Student: The target is a toxin from Rhizobium, or possibly one domain of it: MSVKSRSCKLLPKARQDLEAIWRYTFETWSLQQANTYYSELIGCFPELAAGTARGRKVSGIKPDYLALACGSHFIIYKGDAQTLTIIRILHRRMNIAAHL

The starting design is a 93-residue minibinder: QKKKKESRRQYDEFEEMVKDYIEKINNPKSKKKVESLLKKGRKAFANDLDEVKEFLKELKKELDKIADFAGELSIIRIIAFFKRLIRILKAAQ

Backbone model:
């Protein structure tokens, strides 16, 4: 039996977050490490869409938003039965509420 | 001379990223257009920032036409890499 994954959508700010993360990692370490880490981050998206990974509620933000730890970042998302929406991708040291 | 050699090496890396993406899509019409644009981009990258900006606009348009979600994620990285090449080119002038 197969489990049907939800479709994924990136909000504009989440798109900007990914670009900045890739750029920062490249500038700080290497192209190789940037691509490796980027693959780790985006690899969490299908797991969330399929329901094989699930984030936790976060105090002080919208009640339908969840946060999943992935690498050094939190993936902030929401979803219904059909669609997973990626809202932000914030470094784990950031205050989530302050950056939403 | 060393900055020119590094710029060409960086463009080769960028070109490989774009070719890897377009190969996965397996769309002959888009592949042909993108390969033609990459040749134009190589000439623009050597000469003129205005041509480089126009190249990037056209390339993104072609890549976006056929992108699913996985394609969108690849395009983010491709564009970020090219923006870095533009900074290298500006610094060399």
């Amino acid at each position: 039996m197969s489990v049907k994954s939800r479709s994924c959508k990136l909000l504009p700010k989440a798109r900007q977050d990914l670009e900045a993360i890739w750029r920062y990692t490249f500038e700080t370490w290497s192209l190789q490490q940037a691509n490796t880490y980027y693959s780790e981050l985006i690899g969490c998206f299908p797991e969330l869409a399929a329901g094989t990974a699930r984030g936790r509620k976060v105090s002080g933000i919208k009640p339908d938003y969840l946060a999943l730890a992935c690498g050094s970042h939190f993936i902030i998302y929401k979803g219904d039965a059909q669609t997973l929406t990626i809202i932000r991708i914030l470094h784990r040291r950031m205050n989530i509420a302050a950056h939403l | 001379q060393k900055k020119k050699k590094e710029s060409r090496r960086q463009y080769d890396e960028f070109e490989e990223m774009v070719k890897d993406y377009i190969e996965k899509i397996n769309n002959p019409k888009s592949k042909k257009k993108v390969e033609s644009l990459l040749k134009k981009g190589r000439k623009a990258f050597a000469n003129d920032l205005d041509e480089v900006k126009e190249f990037l606009k056209e390339l993104k348009k072609e890549l976006d036409k056929i992108a699913d979600f996985a394609g969108e994620l690849s395009i983010i990285r491709i564009i970020a890499f090219f923006k870095r090449l533009i900074r290298i080119l500006k610094a060399a002038q």

How does it sit?

Tutor: The structures and binding effects, however plausible, are computed rather than measured. The binder lies mainly along its helix 4. At one end, Phe69 and Leu73 cover target Phe45. In the middle, Arg77, Ala80 and Phe81 surround target Trp22. Glu72, Lys83 and Arg87 form salt bridges with target Arg15, Glu19 and Glu27, respectively. This design is our first template, the best so far, against which a mutant is judged.

Student: On helix 4, Ile76 touches target Arg15, Leu18 and Glu19, Arg77 lies against target Trp22 and Tyr38, and Arg87 pairs with target Glu27. How would you describe the impact of Ile76→Phe + Arg77→Gln + Arg87→Met?

Tutor: Strongly negative, by prediction. No reliable placement emerges, so contacts cannot tell us which edit is responsible.

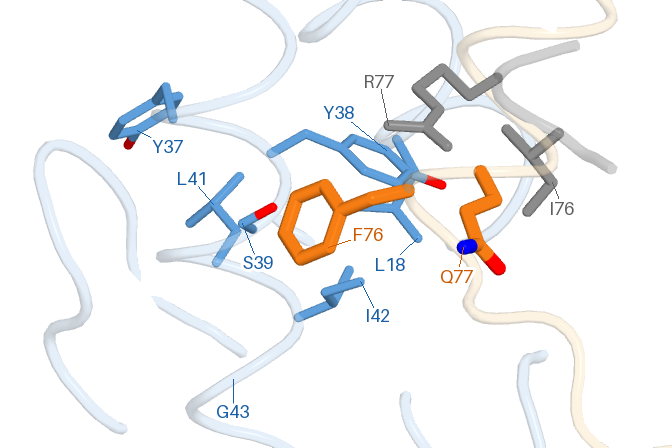
Ile76→Phe and Arg77→Gln are overlaid on the template pose, with old side chains gray, new ones orange, and target residues, including Leu18, Tyr38 and Ile42, blue. Each close-up shows one of several predicted models, with close polar atoms joined by dashes; the text goes by what most predictions agree on, which may be fewer bonds.

Student: Is binding enhanced by Arg77→Ala + Arg87→Met, which leaves Ile76 alone?

Tutor: No, it is predicted to be greatly diminished, again without a dependable pose. Losing packing at 77, the salt bridge at 87, or both may be the cause.

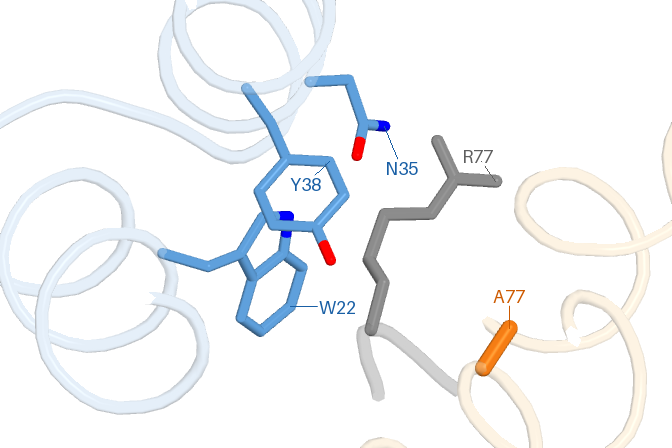
Arg77→Ala is overlaid on the template pose beside target Trp22, Asn35 and Tyr38.

Student: Arg84 rests on target Phe26, and Arg87 sits near target Arg23 as well as Glu27. How does Arg84→Ser + Arg87→Lys fare?

Tutor: It fares far better in the predictions and becomes the template. Ser84 still touches target Phe26 and hydrogen-bonds to target Arg23 and Glu27, while Lys87 keeps the salt bridge. Ala80 and Lys83 now reach target Arg23, and Leu85 meets target Phe26. Removing a bulky positive side chain near a target arginine may let the helix settle closer, though neither edit is tested alone.

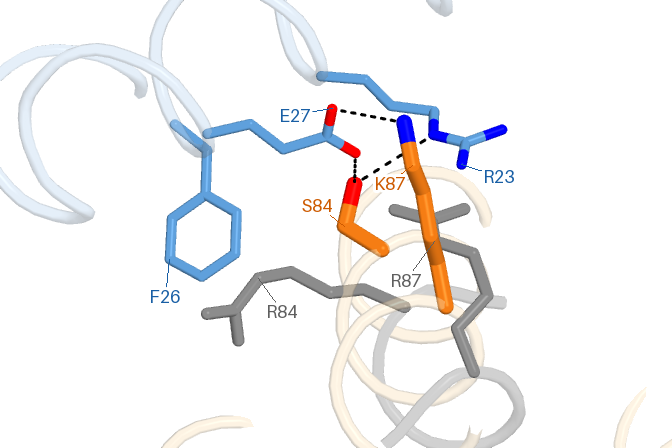
Arg84→Ser and Arg87→Lys are shown with target Arg23, Phe26 and Glu27.

Student: Following Ile76→Val + Ser84→Gln, which changes that serine and the isoleucine against target Leu18, how does the binder compare?

Tutor: It is expected to bind worse than the template. Both positions keep their partners, and Val76 adds target Tyr38, but packing is lost between Lys83 and target Glu19 and between Leu85 and target Phe26. Perhaps the altered side-chain sizes disturb how the helix sits.

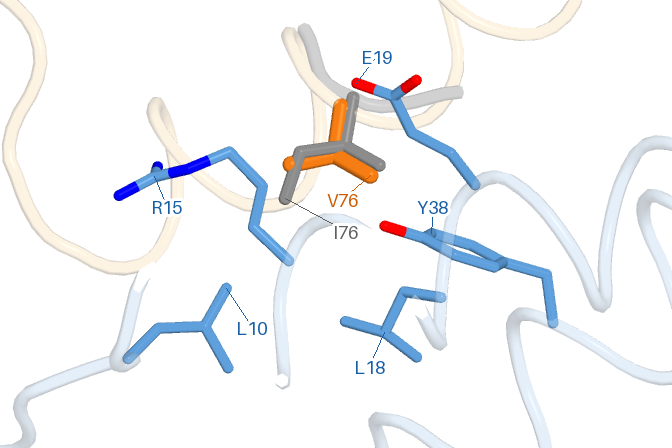
Ile76→Val is shown among target Arg15, Leu18, Glu19 and Tyr38.

Student: Glu13 on helix 1 touches target Leu31, and Glu72 pairs with target Arg15. What does Glu13→Asp + Glu72→Lys do to the strength of the complex?

Tutor: Nothing notable is predicted, so the template stays. Asp13 keeps its contact, while Lys72 only grazes target Arg15. That salt bridge appears dispensable.

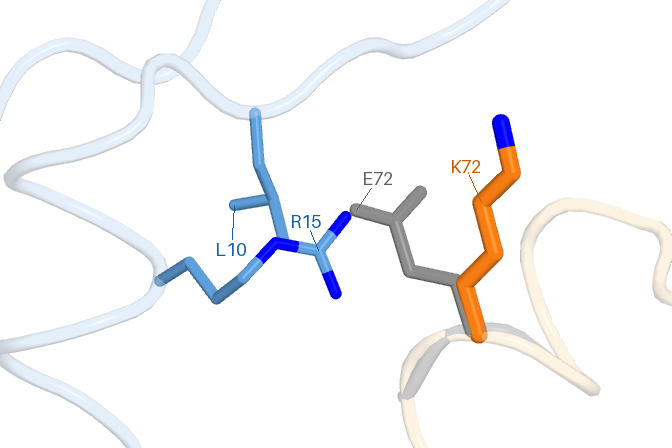
Glu72→Lys is shown near target Leu10 and Arg15.

Student: Phe69 covers target Cys8, Lys9, Leu10 and Phe45, Leu73 meets target Ile42 and Phe45, and Leu85 touches target Phe26. What is the impact of Phe69→Leu + Leu73→Arg + Leu85→Phe?

Tutor: Very negative, the predictions suggest. Leu69 merely brushes target Ser7 and Cys8, and Phe85 has no lasting contact. Arg73 keeps leucine's contacts but brings a charge into a hydrophobic patch, a plausible cost alongside the lost packing.

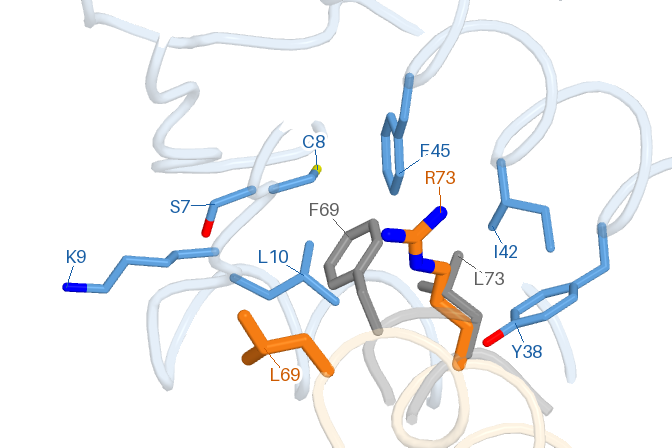
Leu73→Arg and Phe69→Leu are shown with target Cys8, Leu10, Tyr38, Ile42 and Phe45.

Student: Ala80 sits against target Glu19, Trp22 and Arg23, and Glu13 against target Leu31. Is binding enhanced by Glu13→Val + Ala80→Phe?

Tutor: No, modelled binding falls sharply. Val13 loses contact, and Phe80 reaches target Leu18 and Tyr38. Despite some new contacts elsewhere, Ile76 leaves target Leu18 and Glu19, and Arg77 leaves target Trp22. The ring probably crowds its neighbours out of place.

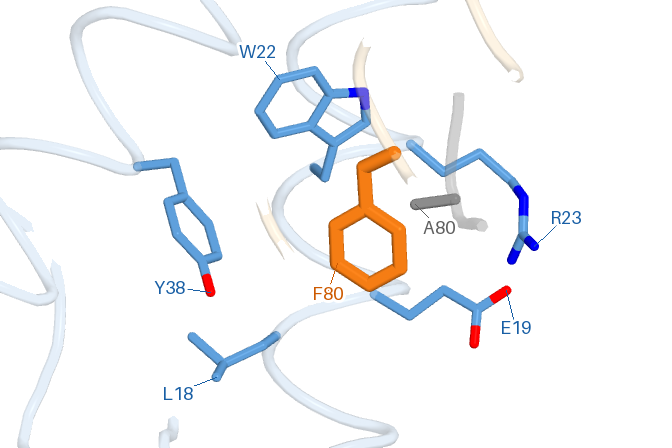
Ala80→Phe is shown among target Leu18, Glu19, Trp22, Arg23 and Tyr38.

Student: How does Ile76→Lys + Lys83→Glu + Lys87→Tyr fare, given that Ile76 touches target Arg15 and Leu18, and the lysines pair with target Glu19 and Glu27?

Tutor: Far worse, as computed, with no trustworthy placement. Like charges may be clashing: Lys76 with target Arg15, and Glu83 with target Glu19.

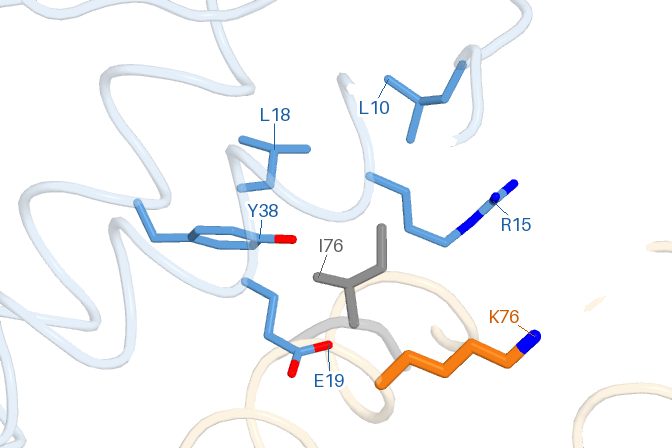
Ile76→Lys is overlaid on the template pose near target Arg15, Leu18 and Glu19.

Student: Glu35 on helix 2 has no stable target contact. Arg77 lies on target Trp22 and Tyr38 and hydrogen-bonds to target Asn35, while Phe81 touches target Trp22, Phe26 and Leu31. Following Glu35→Ile + Arg77→Met + Phe81→Tyr, how does the binder compare?

Tutor: It is predicted to bind worse. Met77 and Tyr81 preserve the packing, but the hydrogen bond goes, as do the contacts of Glu13 and Leu85. Ile35 stays clear of the target. No single edit can be blamed.

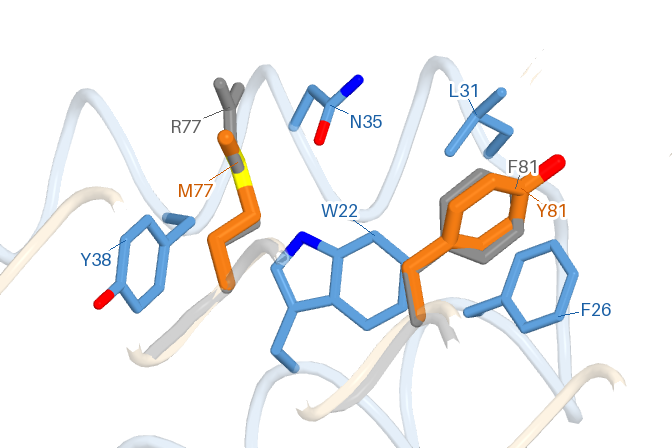
Phe81→Tyr and Arg77→Met are shown with target Trp22, Phe26, Leu31, Asn35 and Tyr38.

Student: Gln10 on helix 1 and Leu63 on helix 3 make no lasting target contact. What does Gln10→Ile + Leu63→Glu + Arg77→Met, replacing that same arginine, do to the complex?

Tutor: It strengthens it in the predictions, and this mutant becomes the template. Ile10 grazes target Phe26 and Leu31, Glu63 grazes target Arg15, and Met77 holds target Trp22 and Tyr38. On helix 1, Phe14 gains target Trp22 and Leu31, and Met17 also gains that leucine, although Phe69 and Phe81 lose some contacts. Closer engagement of helix 1 may explain the gain. Met77 also appears in the previous mutant, so it cannot simply take the credit.

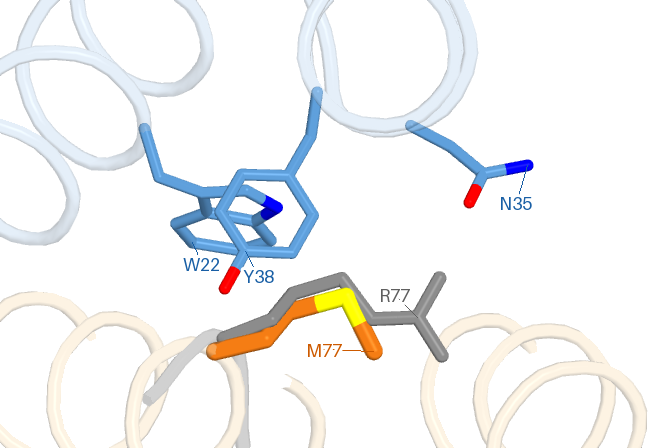
Arg77→Met is shown beside target Trp22, Asn35 and Tyr38.

Student: Tyr21 on helix 1 hydrogen-bonds to target Asn35 and Ser39 and leans on target Tyr38 and Ile42. Phe81 touches target Trp22. How would you describe the impact of Tyr21→His + Phe81→Lys?

Tutor: Heavily negative, as modelled. His21 has no persistent contact. Lys81 keeps target Trp22 and bonds to target Asn35, but Phe14 leaves that tryptophan and Ser84 loses its hydrogen bonds. Histidine probably lacks tyrosine's reach, and the new charge may unsettle nearby packing.

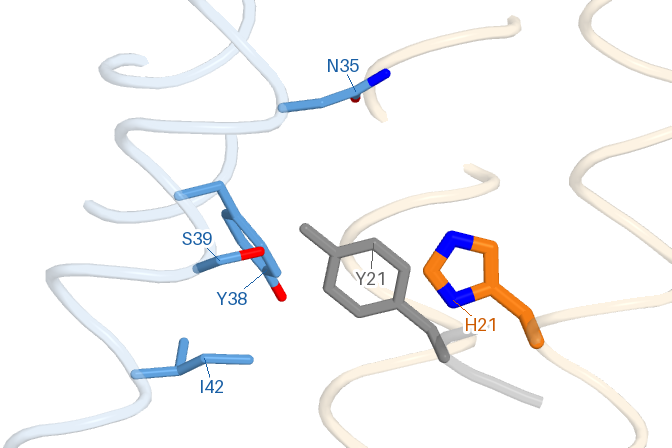
Tyr21→His is shown with target Asn35, Tyr38, Ser39 and Ile42.

Student: Met17 touches target Leu31, Gln32 and Asn35, while binder Glu35 remains outside the interface. Is binding enhanced by Met17→Ile + Glu35→Ile?

Tutor: No, predicted binding is essentially unaltered, and the template stays. Ile17 loses only target Gln32, apparently a minor contact, and Ile35 adds none.

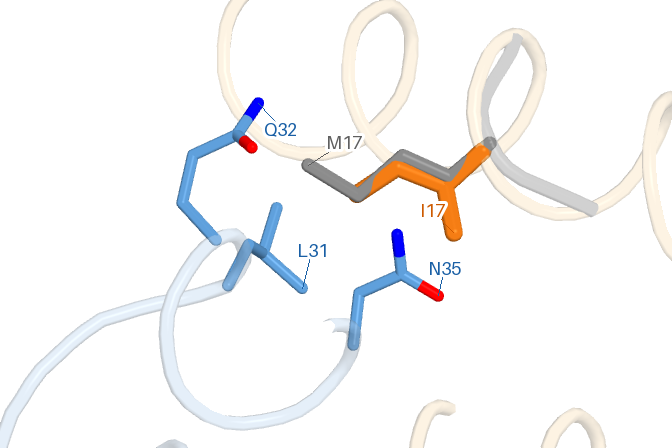
Met17→Ile is shown beside target Leu31, Gln32 and Asn35.

Student: Ile10 skims target Phe26 and Leu31, and Ala80 still faces target Glu19, Trp22 and Arg23. How does Ile10→Val + Ala80→His fare?

Tutor: Much worse, by prediction, and its pose is uncertain. Both mutants that enlarge Ala80 do badly, suggesting a tight space, though each carries another edit.

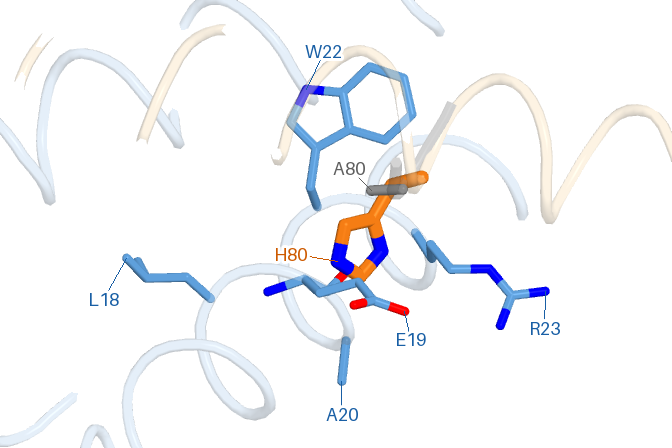
Ala80→His is overlaid on the template pose near target Glu19, Trp22 and Arg23.

Student: Glu63 brushes target Arg15, Phe69 covers target Cys8, Leu10 and Phe45, and Lys87 pairs with target Glu27. Following Glu63→Asp + Phe69→Val + Lys87→Arg, how does the binder compare?

Tutor: It is expected to bind comparably, so the edits are not kept. Val69 loses target Phe45, but Asp63 forms a salt bridge with target Arg15, Leu73 gains target Leu10, and Arg87 retains its bridge. Gains and losses may cancel.

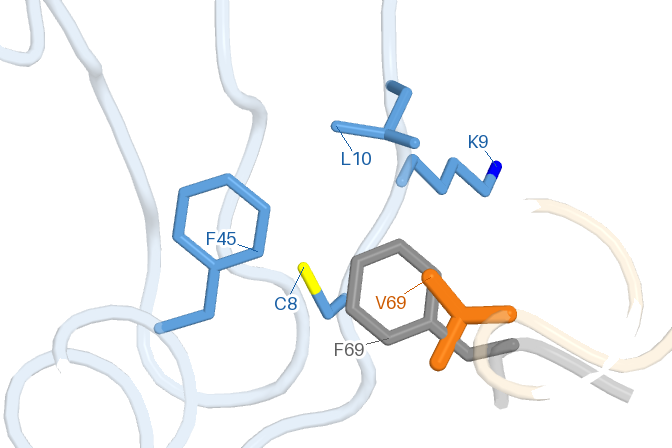
Phe69→Val is shown with target Cys8, Lys9, Leu10 and Phe45.

Student: Tyr21 bonds to target Asn35 and Ser39, Ile76 meets target Arg15, Leu18 and Glu19, and Ile88 on helix 4 touches target Phe26. What does Tyr21→Ile + Ile76→Tyr + Ile88→Val do to the complex?

Tutor: It greatly weakens the modelled complex, and the binder shifts. Ile21 loses contact, Tyr76 moves to target Leu10, Leu18, Tyr38 and Ile42, and Val88 adds target Trp22. New hydrogen bonds reach the backbone of target Cys8, but Asp64 loses its salt bridge to target Arg15. Losing Tyr21 and adding bulk at 76 could both contribute.

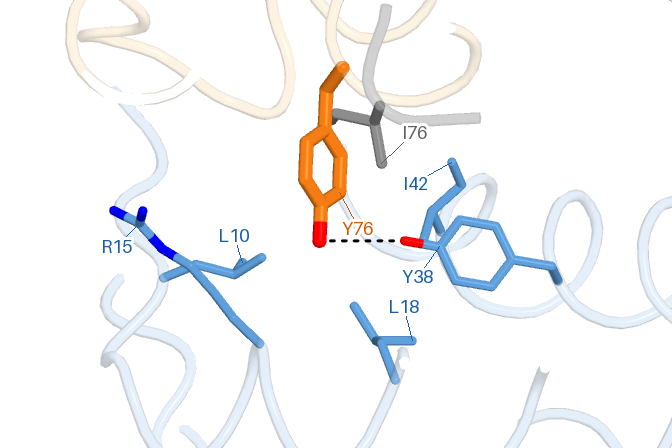
Ile76→Tyr is shown near target Leu10, Leu18, Tyr38 and Ile42, with the template overlaid on the new pose.

Student: Phe69 lies on target Cys8, Leu10 and Phe45, Met77 on target Trp22 and Tyr38, and Lys87 pairs with target Glu27. What is the impact of Phe69→Leu + Met77→Phe + Lys87→Asn?

Tutor: Negligible, by prediction, and the template stays. Leu69 loses target Phe45, Asn87 gives up the salt bridge, and Phe14 loses its packing. Phe77 keeps both aromatic partners and adds target Asn35, perhaps compensating.

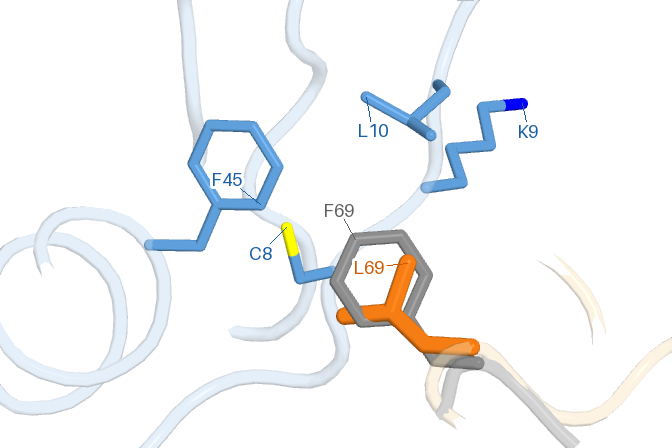
Phe69→Leu is shown with target Cys8, Lys9, Leu10 and Phe45.

Student: Which design is best overall?

Tutor: The one carrying Gln10→Ile + Leu63→Glu + Arg77→Met + Arg84→Ser + Arg87→Lys, which has a confidently modelled interface and is predicted to bind far better than the start: QKKKKESRRIYDEFEEMVKDYIEKINNPKSKKKVESLLKKGRKAFANDLDEVKEFLKELKKEEDKIADFAGELSIIMIIAFFKSLIKILKAAQ

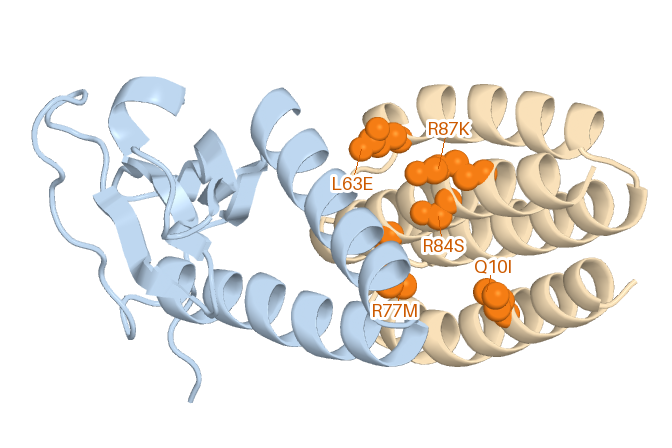
The final complex is shown with the target pale blue, the binder pale orange and the changed side chains as orange spheres.

Student: What does this target want from a binder?

Tutor: The edits come in groups, so lessons about single positions are inferences. Along helix 4, the predictions favor hydrophobic Leu73 and Ile76, a tiny Ala80, and a substantial side chain at 77, such as methionine, against target Trp22 and Tyr38. They also favor a small, polar Ser84 beside target Arg23 and Glu27, with Lys83 facing target Glu19. On helix 1, they favor Tyr21 bonding to target Asn35 and Ser39, and hydrophobic residues at 14 and 17 around target Leu31.

There is latitude in hydrophobic size at 69 and in charge at 72 and 87. The predictions argue against bulk at 80, aromatic rings at 76, positive charges at 73, 76 or 81, and replacing Tyr21.